Q: The target is a putative GNAT family acetyltransferase from Kribbella. Its site, spread over strands, loops and a helix, mixes arginines and histidines with nonpolar side chains. How can a small protein cover the greasy parts while satisfying the charged and polar groups beside them?

The target sequence is: MDNDDVTVADAPEHHRYEARDASGALMGIATYRRTSDHITFLHTETMPEFQGRGVAGKVARQSLEDARAAGIKVRPACPYYIQYFEKHPEYADLLEGVAS

The starting binder, a 92-residue minibinder, is: MSEEQRRLLREVREALEEALRKLPVEDFILFLFDQLERLKDAGISAEILREFKERYLPIALRRMKAGKYAEAFKAAVLDEFDDFIRKAEAAQ

Here is the predicted structure of the unmutated complex.
């Protein structure tokens, strides 16, 4: 069981990843636009009562592992994901090869 | 243009005006993409898709607070829309 029973799941009907606790309470989100060849992360938010618990990092990790498994590239538009790639160069292969 | 297409254009315009008033910028941008995709799937020309983008996207982006990440976000969104329109043009 990962870190404090945080479950991260894709919610394509809401265009976002969601982190929830064991009771189903929404802890955080990462909002995206997905196409057939890439996913762009537009917004990251952690609910106030869940801040300081690594929620955004858990969401980022799961969403990047999913992108790798799906063979799609990632465009980090929101500040959290931009910084996440800076801190986690092991995911650099996921960055879209389009000129920056 | 068919009557069905004209009806869809009116519906989308009304929905975008309401969404612009109600949604945060990031949610509006996603909604704009969804509406443009509906129009594209209904056979609306890329020229009209571009007109909708040019009318609504700058308004939404001007609502963003200034900051170093705001410019990176704006650039990424503009590129995403340009790619969308370019692909729609190529498919027509």
């Amino acid at each position: 069981m990962d870190n404090d029973d945080v479950t991260v799941a894709d919610a394509p009907e809401h265009h976002r990843y969601e982190a929830r606790d064991a009771s189903g309470a929404l802890m955080g989100i990462a909002t995206y636009r997905r196409t057939s060849d890439h996913i762009t992360f537009l917004h990251t938010e952690t609910m106030p009562e869940f801040q300081g618990r690594g929620v955004a990092g858990k969401v980022a990790r799961q969403s990047l592992e999913d992108a790798r498994a799906a063979g799609i590239k990632v465009r980090p538009a929101c500040p959290y994901y931009i910084q996440y790639f800076e801190k986690h160069p092991e995911y650099a292969d996921l960055l879209e090869g389009v000129a920056s | 243009m068919s009557e069905e297409q004209r009806r869809l254009l009116r519906e989308v315009r009304e929905a975008l005006e309401e969404a612009l008033r109600k949604l945060p910028v990031e949610d509006f941008i996603l909604f704009l993409f969804d509406q443009l995709e509906r129009l594209k799937d209904a056979g609306i020309s890329a020229e009209i898709l571009r007109e909708f983008k040019e009318r609504y996207l700058p308004i939404a982006l001007r609502r963003m607070k200034a900051g170093k990440y705001a410019e990176a976000f704006k650039a990424a969104v503009l590129d995403e829309f340009d790619d969308f329109i370019r692909k729609a043009e190529a498919a027509q």

A: It approaches the site with helices 2 and 4. Each trial makes a substitution in the baseline, the best design so far. However plausible, the structures and binding effects here are computed, not measured.

Q: Trial 1 is F33D. The binder's F33, in helix 2, rests against the target's R33. Would it be predicted to bind better or worse?

A: Far worse, apparently, with no reliable bound arrangement. Aspartate might seem a natural partner for arginine, but the ring probably offers a broad packing surface that a short carboxylate cannot replace.

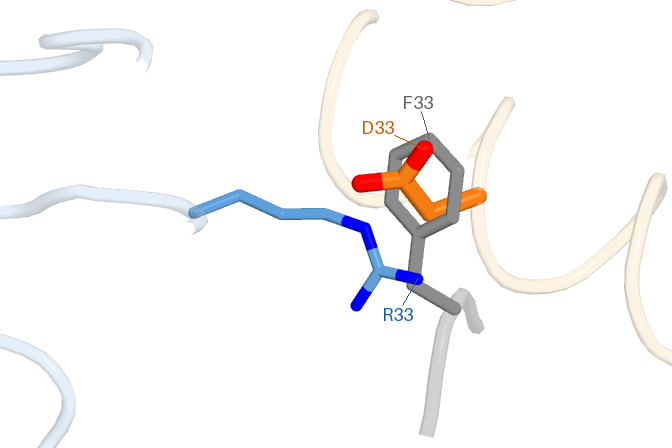
F33D beside the target's R33, with the old side chain gray, the new one orange and target residues blue. Each close-up shows one of several predicted models, with close polar atoms joined by dashes; some don't hold up in repeat predictions, and the text doesn't count them.

Q: Trial 2 is A76I, in helix 4, where alanine touches the target's A77. How is the computed favourability of binding affected?

A: It goes up greatly, and this becomes the baseline. Isoleucine keeps A77 and also reaches the target's R75. The larger, branched side chain probably fills space that alanine leaves empty.

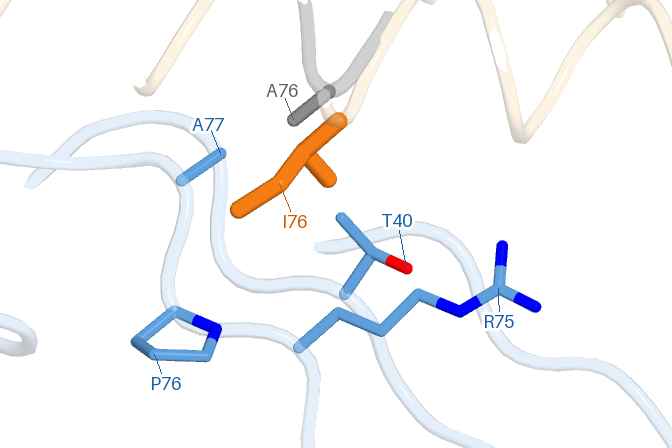
A76I with the target's T40, R75, P76 and A77.

Q: Trial 3 is L30I. This helix 2 leucine lies against the target's R33 and L42. Does the substitution weaken the modelled interaction?

A: Yes, it weakens it. Isoleucine keeps L42 but trades R33 for T31. The binder's E80 also stops packing against R33, and a few gains elsewhere, including a hydrogen bond from binder D34 to target H15, do not compensate. Branching next to the backbone may be the wrong shape here.

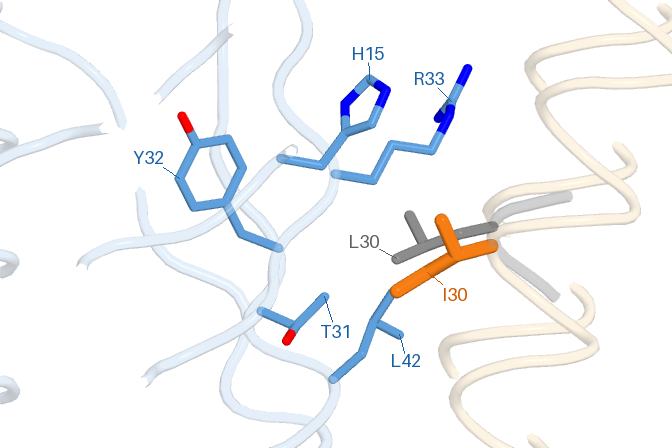
L30I with the target's H15, T31, Y32, R33 and L42.

Q: Trial 4 is E14R, at a helix 1 position with no lasting target contact. Is it predicted to be affinity-enhancing, affinity-reducing or affinity-neutral?

A: Affinity-neutral, so E14 stays. Arginine makes no lasting contact either, which probably explains why reversing the charge matters so little.

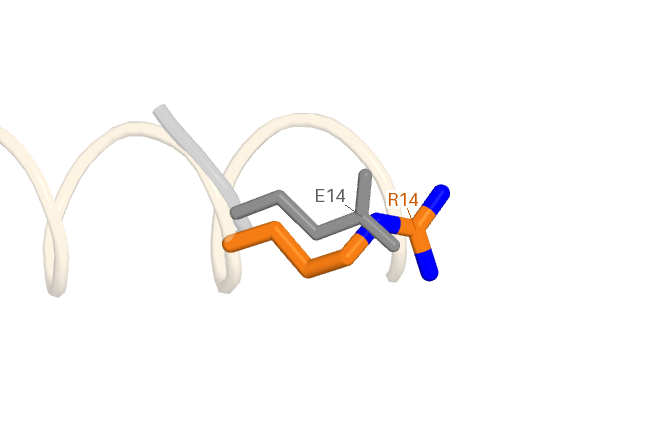
E14R, with no target residue near enough to draw.

Q: Trial 5 is E26F. In the baseline, this helix 2 glutamate sits against the target's L42 and H43. True or false: predicted affinity gets a boost.

A: False; it goes down. Phenylalanine retains H43 but loses L42. The ring may be too bulky to settle against both.

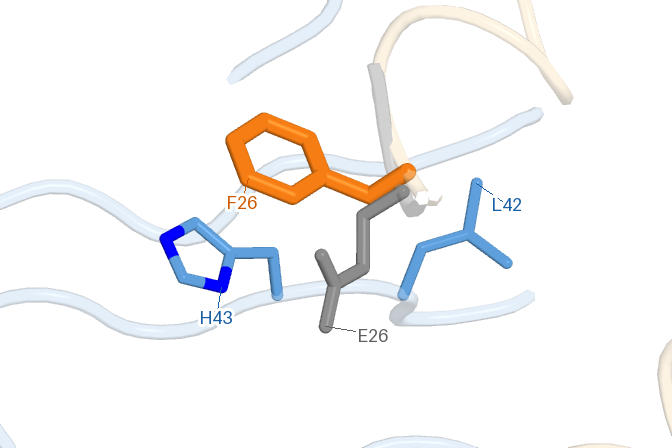
E26F with the target's L42 and H43.

Q: Trial 6 is Y69L. This helix 4 tyrosine lies on the target's P79, I82 and Q83, and hydrogen-bonds to Q83. Should the substitution be avoided?

A: Yes, predicted binding drops. Leucine touches only P79, presumably lacking the reach to span the patch, and has no hydroxyl for Q83. Elsewhere, binder K87 gains a salt bridge to target D37, while binder E80 loses its packing against target R33.

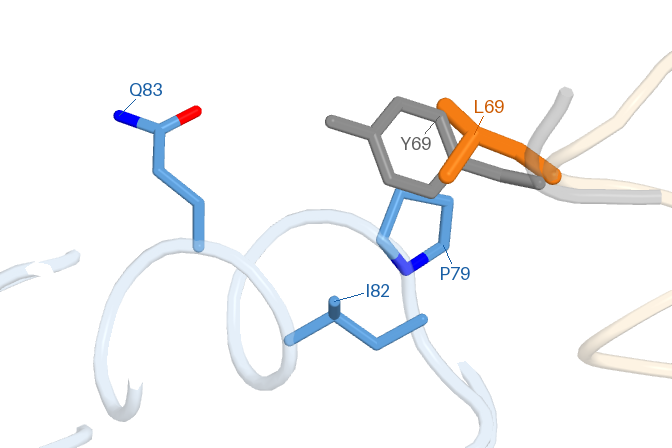
Y69L with the target's P79, I82 and Q83.

Q: Trial 7 is E80S. From helix 4, E80 forms salt bridges with the target's R33 and R75, hydrogen-bonds to H38 and T40, and packs against R33 and H38. Is binding expected to be better or worse?

A: Far worse, and no credible complex emerges. Serine is short and neutral, so it probably cannot tie these polar groups together.

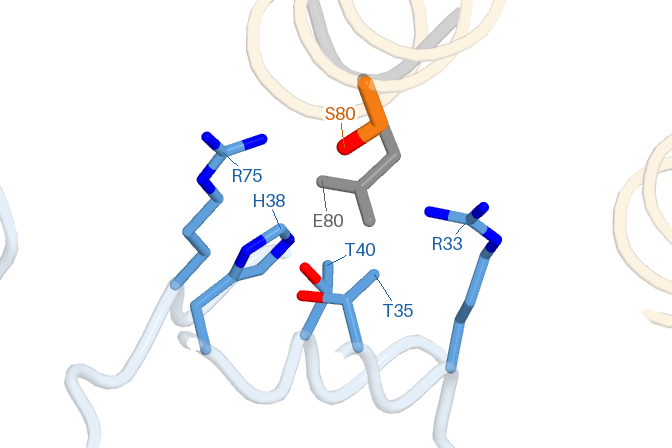
E80S, overlaid on the baseline's pose, with the target's R33, T35, H38, T40 and R75.

Q: Trial 8 is E26M, again replacing the glutamate that meets the target's L42 and H43. What happens to the computed favourability of binding?

A: It goes down sharply. Methionine only grazes those two residues. A long, flexible chain may settle poorly here, though the contacts alone do not explain so large a drop.

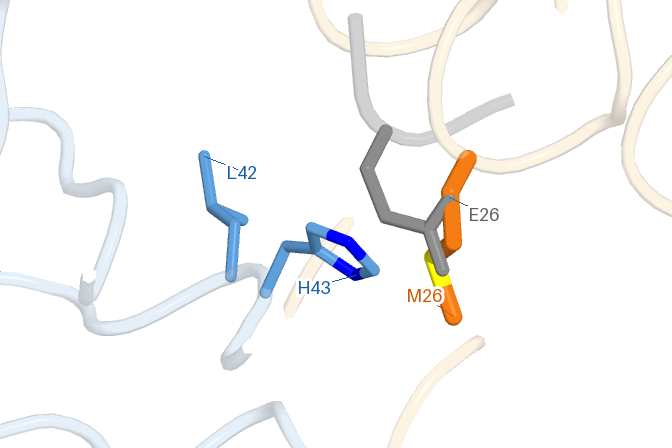
E26M with the target's L42 and H43.

Q: Trial 9 is L30E, at the leucine touching the target's R33 and L42. Does it weaken the predicted interaction?

A: Yes, severely, leaving the binder's placement uncertain. Despite the nearby arginine, pressing a charge against L42 probably costs more in lost hydration and packing than it returns.

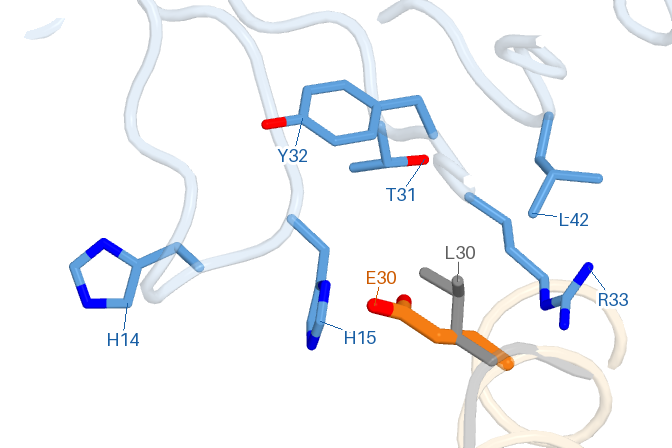
L30E, overlaid on the baseline's pose, with the target's H14, H15, T31, Y32, R33 and L42.

Q: Trial 10 is D34S, in helix 2, where aspartate just brushes the target's H15. How would you categorise its predicted effect on affinity?

A: Affinity-neutral, and D34 stays. Serine has no persistent target contact, suggesting that the marginal touch contributes little.

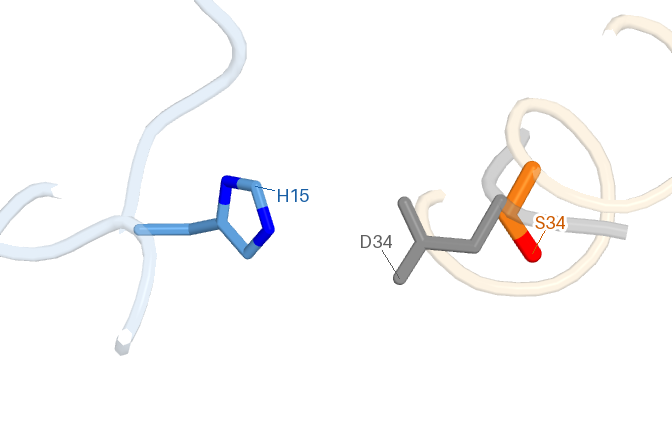
D34S with the target's H15.

Q: Trial 11 is E80Q, at the glutamate linking the target's R33, R75, H38 and T40. True or false: modelled affinity rises.

A: False; it falls steeply, with no dependable pose. Glutamine has nearly the same size and can still hydrogen-bond, so the negative charge between the two arginines appears to be what matters.

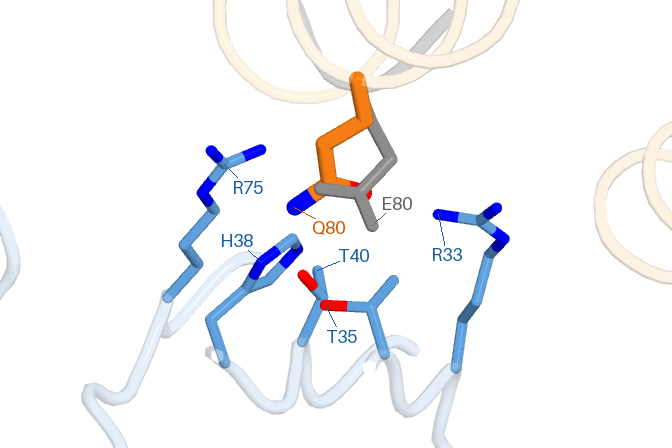
E80Q, overlaid on the baseline's pose, with the target's R33, T35, H38, T40 and R75.

Q: Trial 12 is E26P, replacing the glutamate beside the target's L42 and H43. Should it be avoided?

A: No, it boosts predicted binding, and the baseline now carries both A76I and E26P. Proline touches the same two residues, so the contacts do not account for the gain. Its compact, rigid ring may steady this end of helix 2 in a way that phenylalanine and methionine cannot.

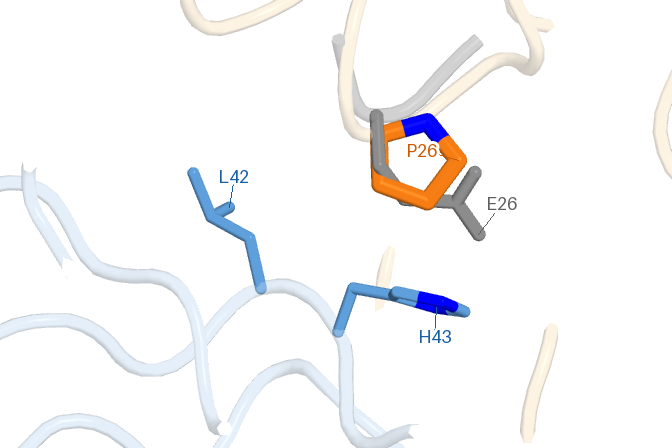
E26P with the target's L42 and H43.

Q: Trial 13 is F73M. This helix 4 phenylalanine contacts the target's L42 and A77. Would the binder be expected to bind better or worse?

A: Neither, it should be similar, and F73 stays. Methionine leaves L42 and lies along A77, C78 and P79. Meanwhile binder I29 picks up L42, and binder Y69 moves its hydrogen bond from target Q83 to E86. The repacking seems to offset the loss of the ring.

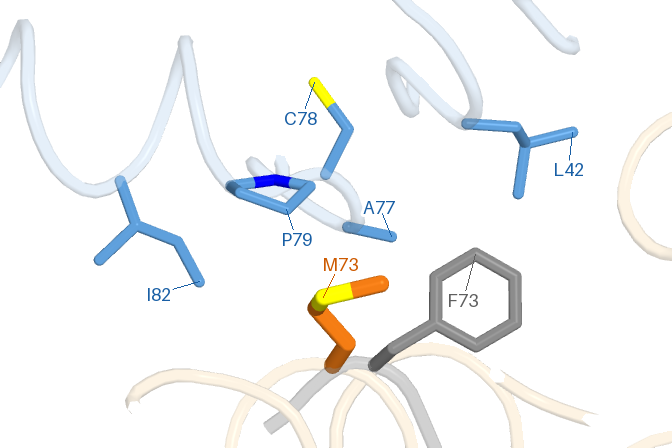
F73M with the target's L42, A77, C78, P79 and I82.

Q: Trial 14 is I76T. In this baseline, isoleucine touches the target's R75, P76 and A77. How does computed favourability respond?

A: It is essentially unaffected, so I76 stays. Threonine touches only A77, and the binder's Y69 again switches its hydrogen bond from Q83 to E86. Since alanine also touches only A77, extra contacts cannot be the whole story of isoleucine's advantage. The branched shape it shares with threonine may matter more.

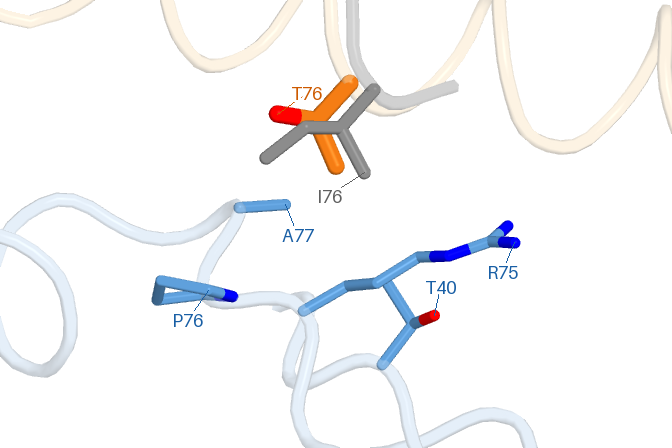
I76T with the target's T40, R75, P76 and A77.

Q: Trial 15 is F73L, at the ring that meets the target's L42 and A77. Does it weaken the modelled interaction?

A: Yes, it does. Leucine contacts A77, C78, P79 and I82 but gives up L42. Binder Y69 shifts its hydrogen bond to target E86, and binder I76 loses target R75. Unlike with methionine, I29 does not take over L42, which may explain the difference.

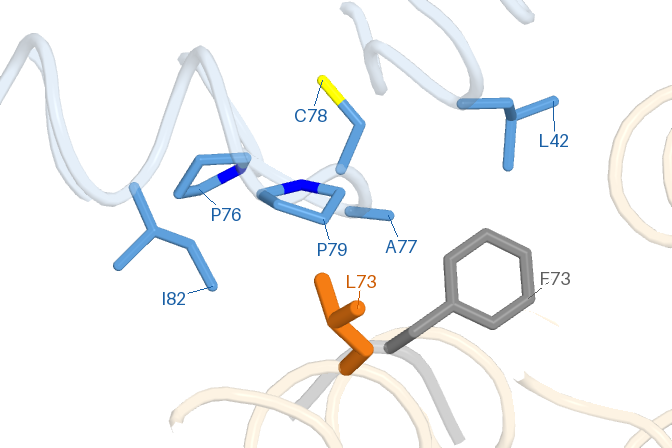
F73L with the target's L42, P76, A77, C78, P79 and I82.

Q: Trial 16 is Y69T, at the tyrosine that covers the target's P79, I82 and Q83 and hydrogen-bonds to Q83. Which affinity category is predicted?

A: Affinity-reducing, strongly so, and no convincing complex forms. Threonine has a hydroxyl, but probably holds it too near the backbone and covers too little of the patch.

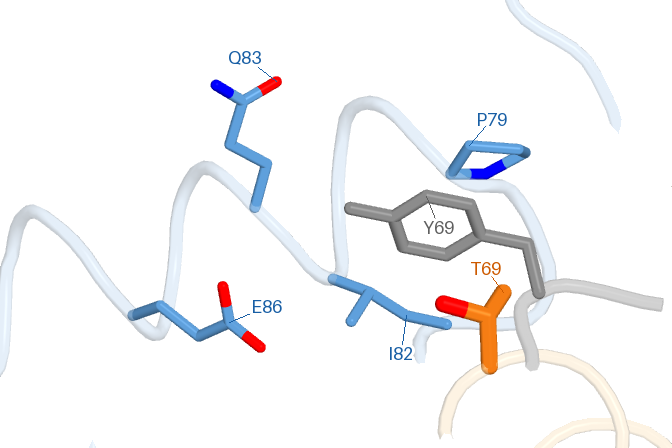
Y69T with the target's P79, I82, Q83 and E86.

Q: Trial 17 is L30V, at the leucine resting on the target's R33 and L42. True or false: predicted affinity improves.

A: False; it drops a long way. Like isoleucine, valine trades R33 for T31. The binder's P26 and F73 also lose L42, although its F33 gains that contact and its D27 hydrogen-bonds to target H43. A shorter side chain branched near the backbone seems to disturb the whole cluster around L42.

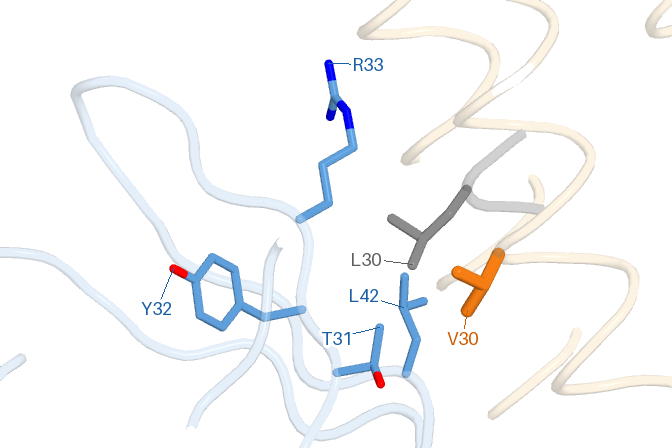
L30V with the target's T31, Y32, R33 and L42.

Q: Trial 18 is E80K, at the glutamate that pairs with the target's R33 and R75 and hydrogen-bonds to H38 and T40. Should it be avoided?

A: Yes, predicted binding collapses, with no trustworthy pose. Lysine removes the acidic partner and probably repels both arginines.

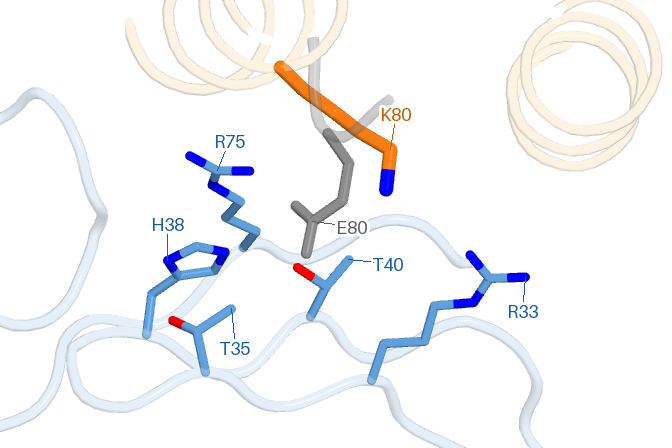
E80K with the target's R33, T35, H38, T40 and R75.

Q: Which design is best overall?

A: The one carrying E26P and A76I. Its interface is confidently modelled, and it is predicted to bind far better than the starting binder.

Its sequence is: MSEEQRRLLREVREALEEALRKLPVPDFILFLFDQLERLKDAGISAEILREFKERYLPIALRRMKAGKYAEAFKAIVLDEFDDFIRKAEAAQ

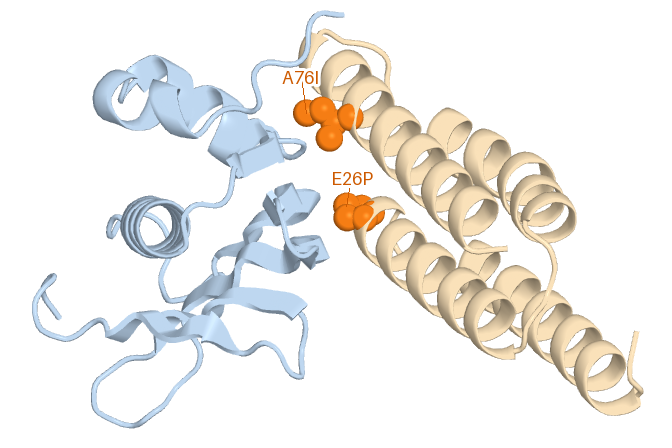
The whole final complex, with the target pale blue, the binder pale orange and the side chains that differ from the start as orange spheres.

Q: What does this target want from a binder?

A: The predictions favor a glutamate at binder position 80, bridging the target's R33 and R75, with well-shaped packing around it. On helix 4, they favor tyrosine at 69 to span the target's P79, I82 and Q83, phenylalanine or methionine at 73, and branched isoleucine or threonine at 76, against A77. On helix 2, they favor proline at 26 against the target's L42 and H43, leucine at 30 between R33 and L42, and phenylalanine at 33 against R33. Binder positions 14 and 34 tolerate the substitutions tried.

They argue against removing or reversing the charge at 80, shrinking 69, putting leucine at 73, or placing large hydrophobic side chains at 26. They also disfavor isoleucine or valine at 30, and acids at 30 or 33, even with a target arginine next door.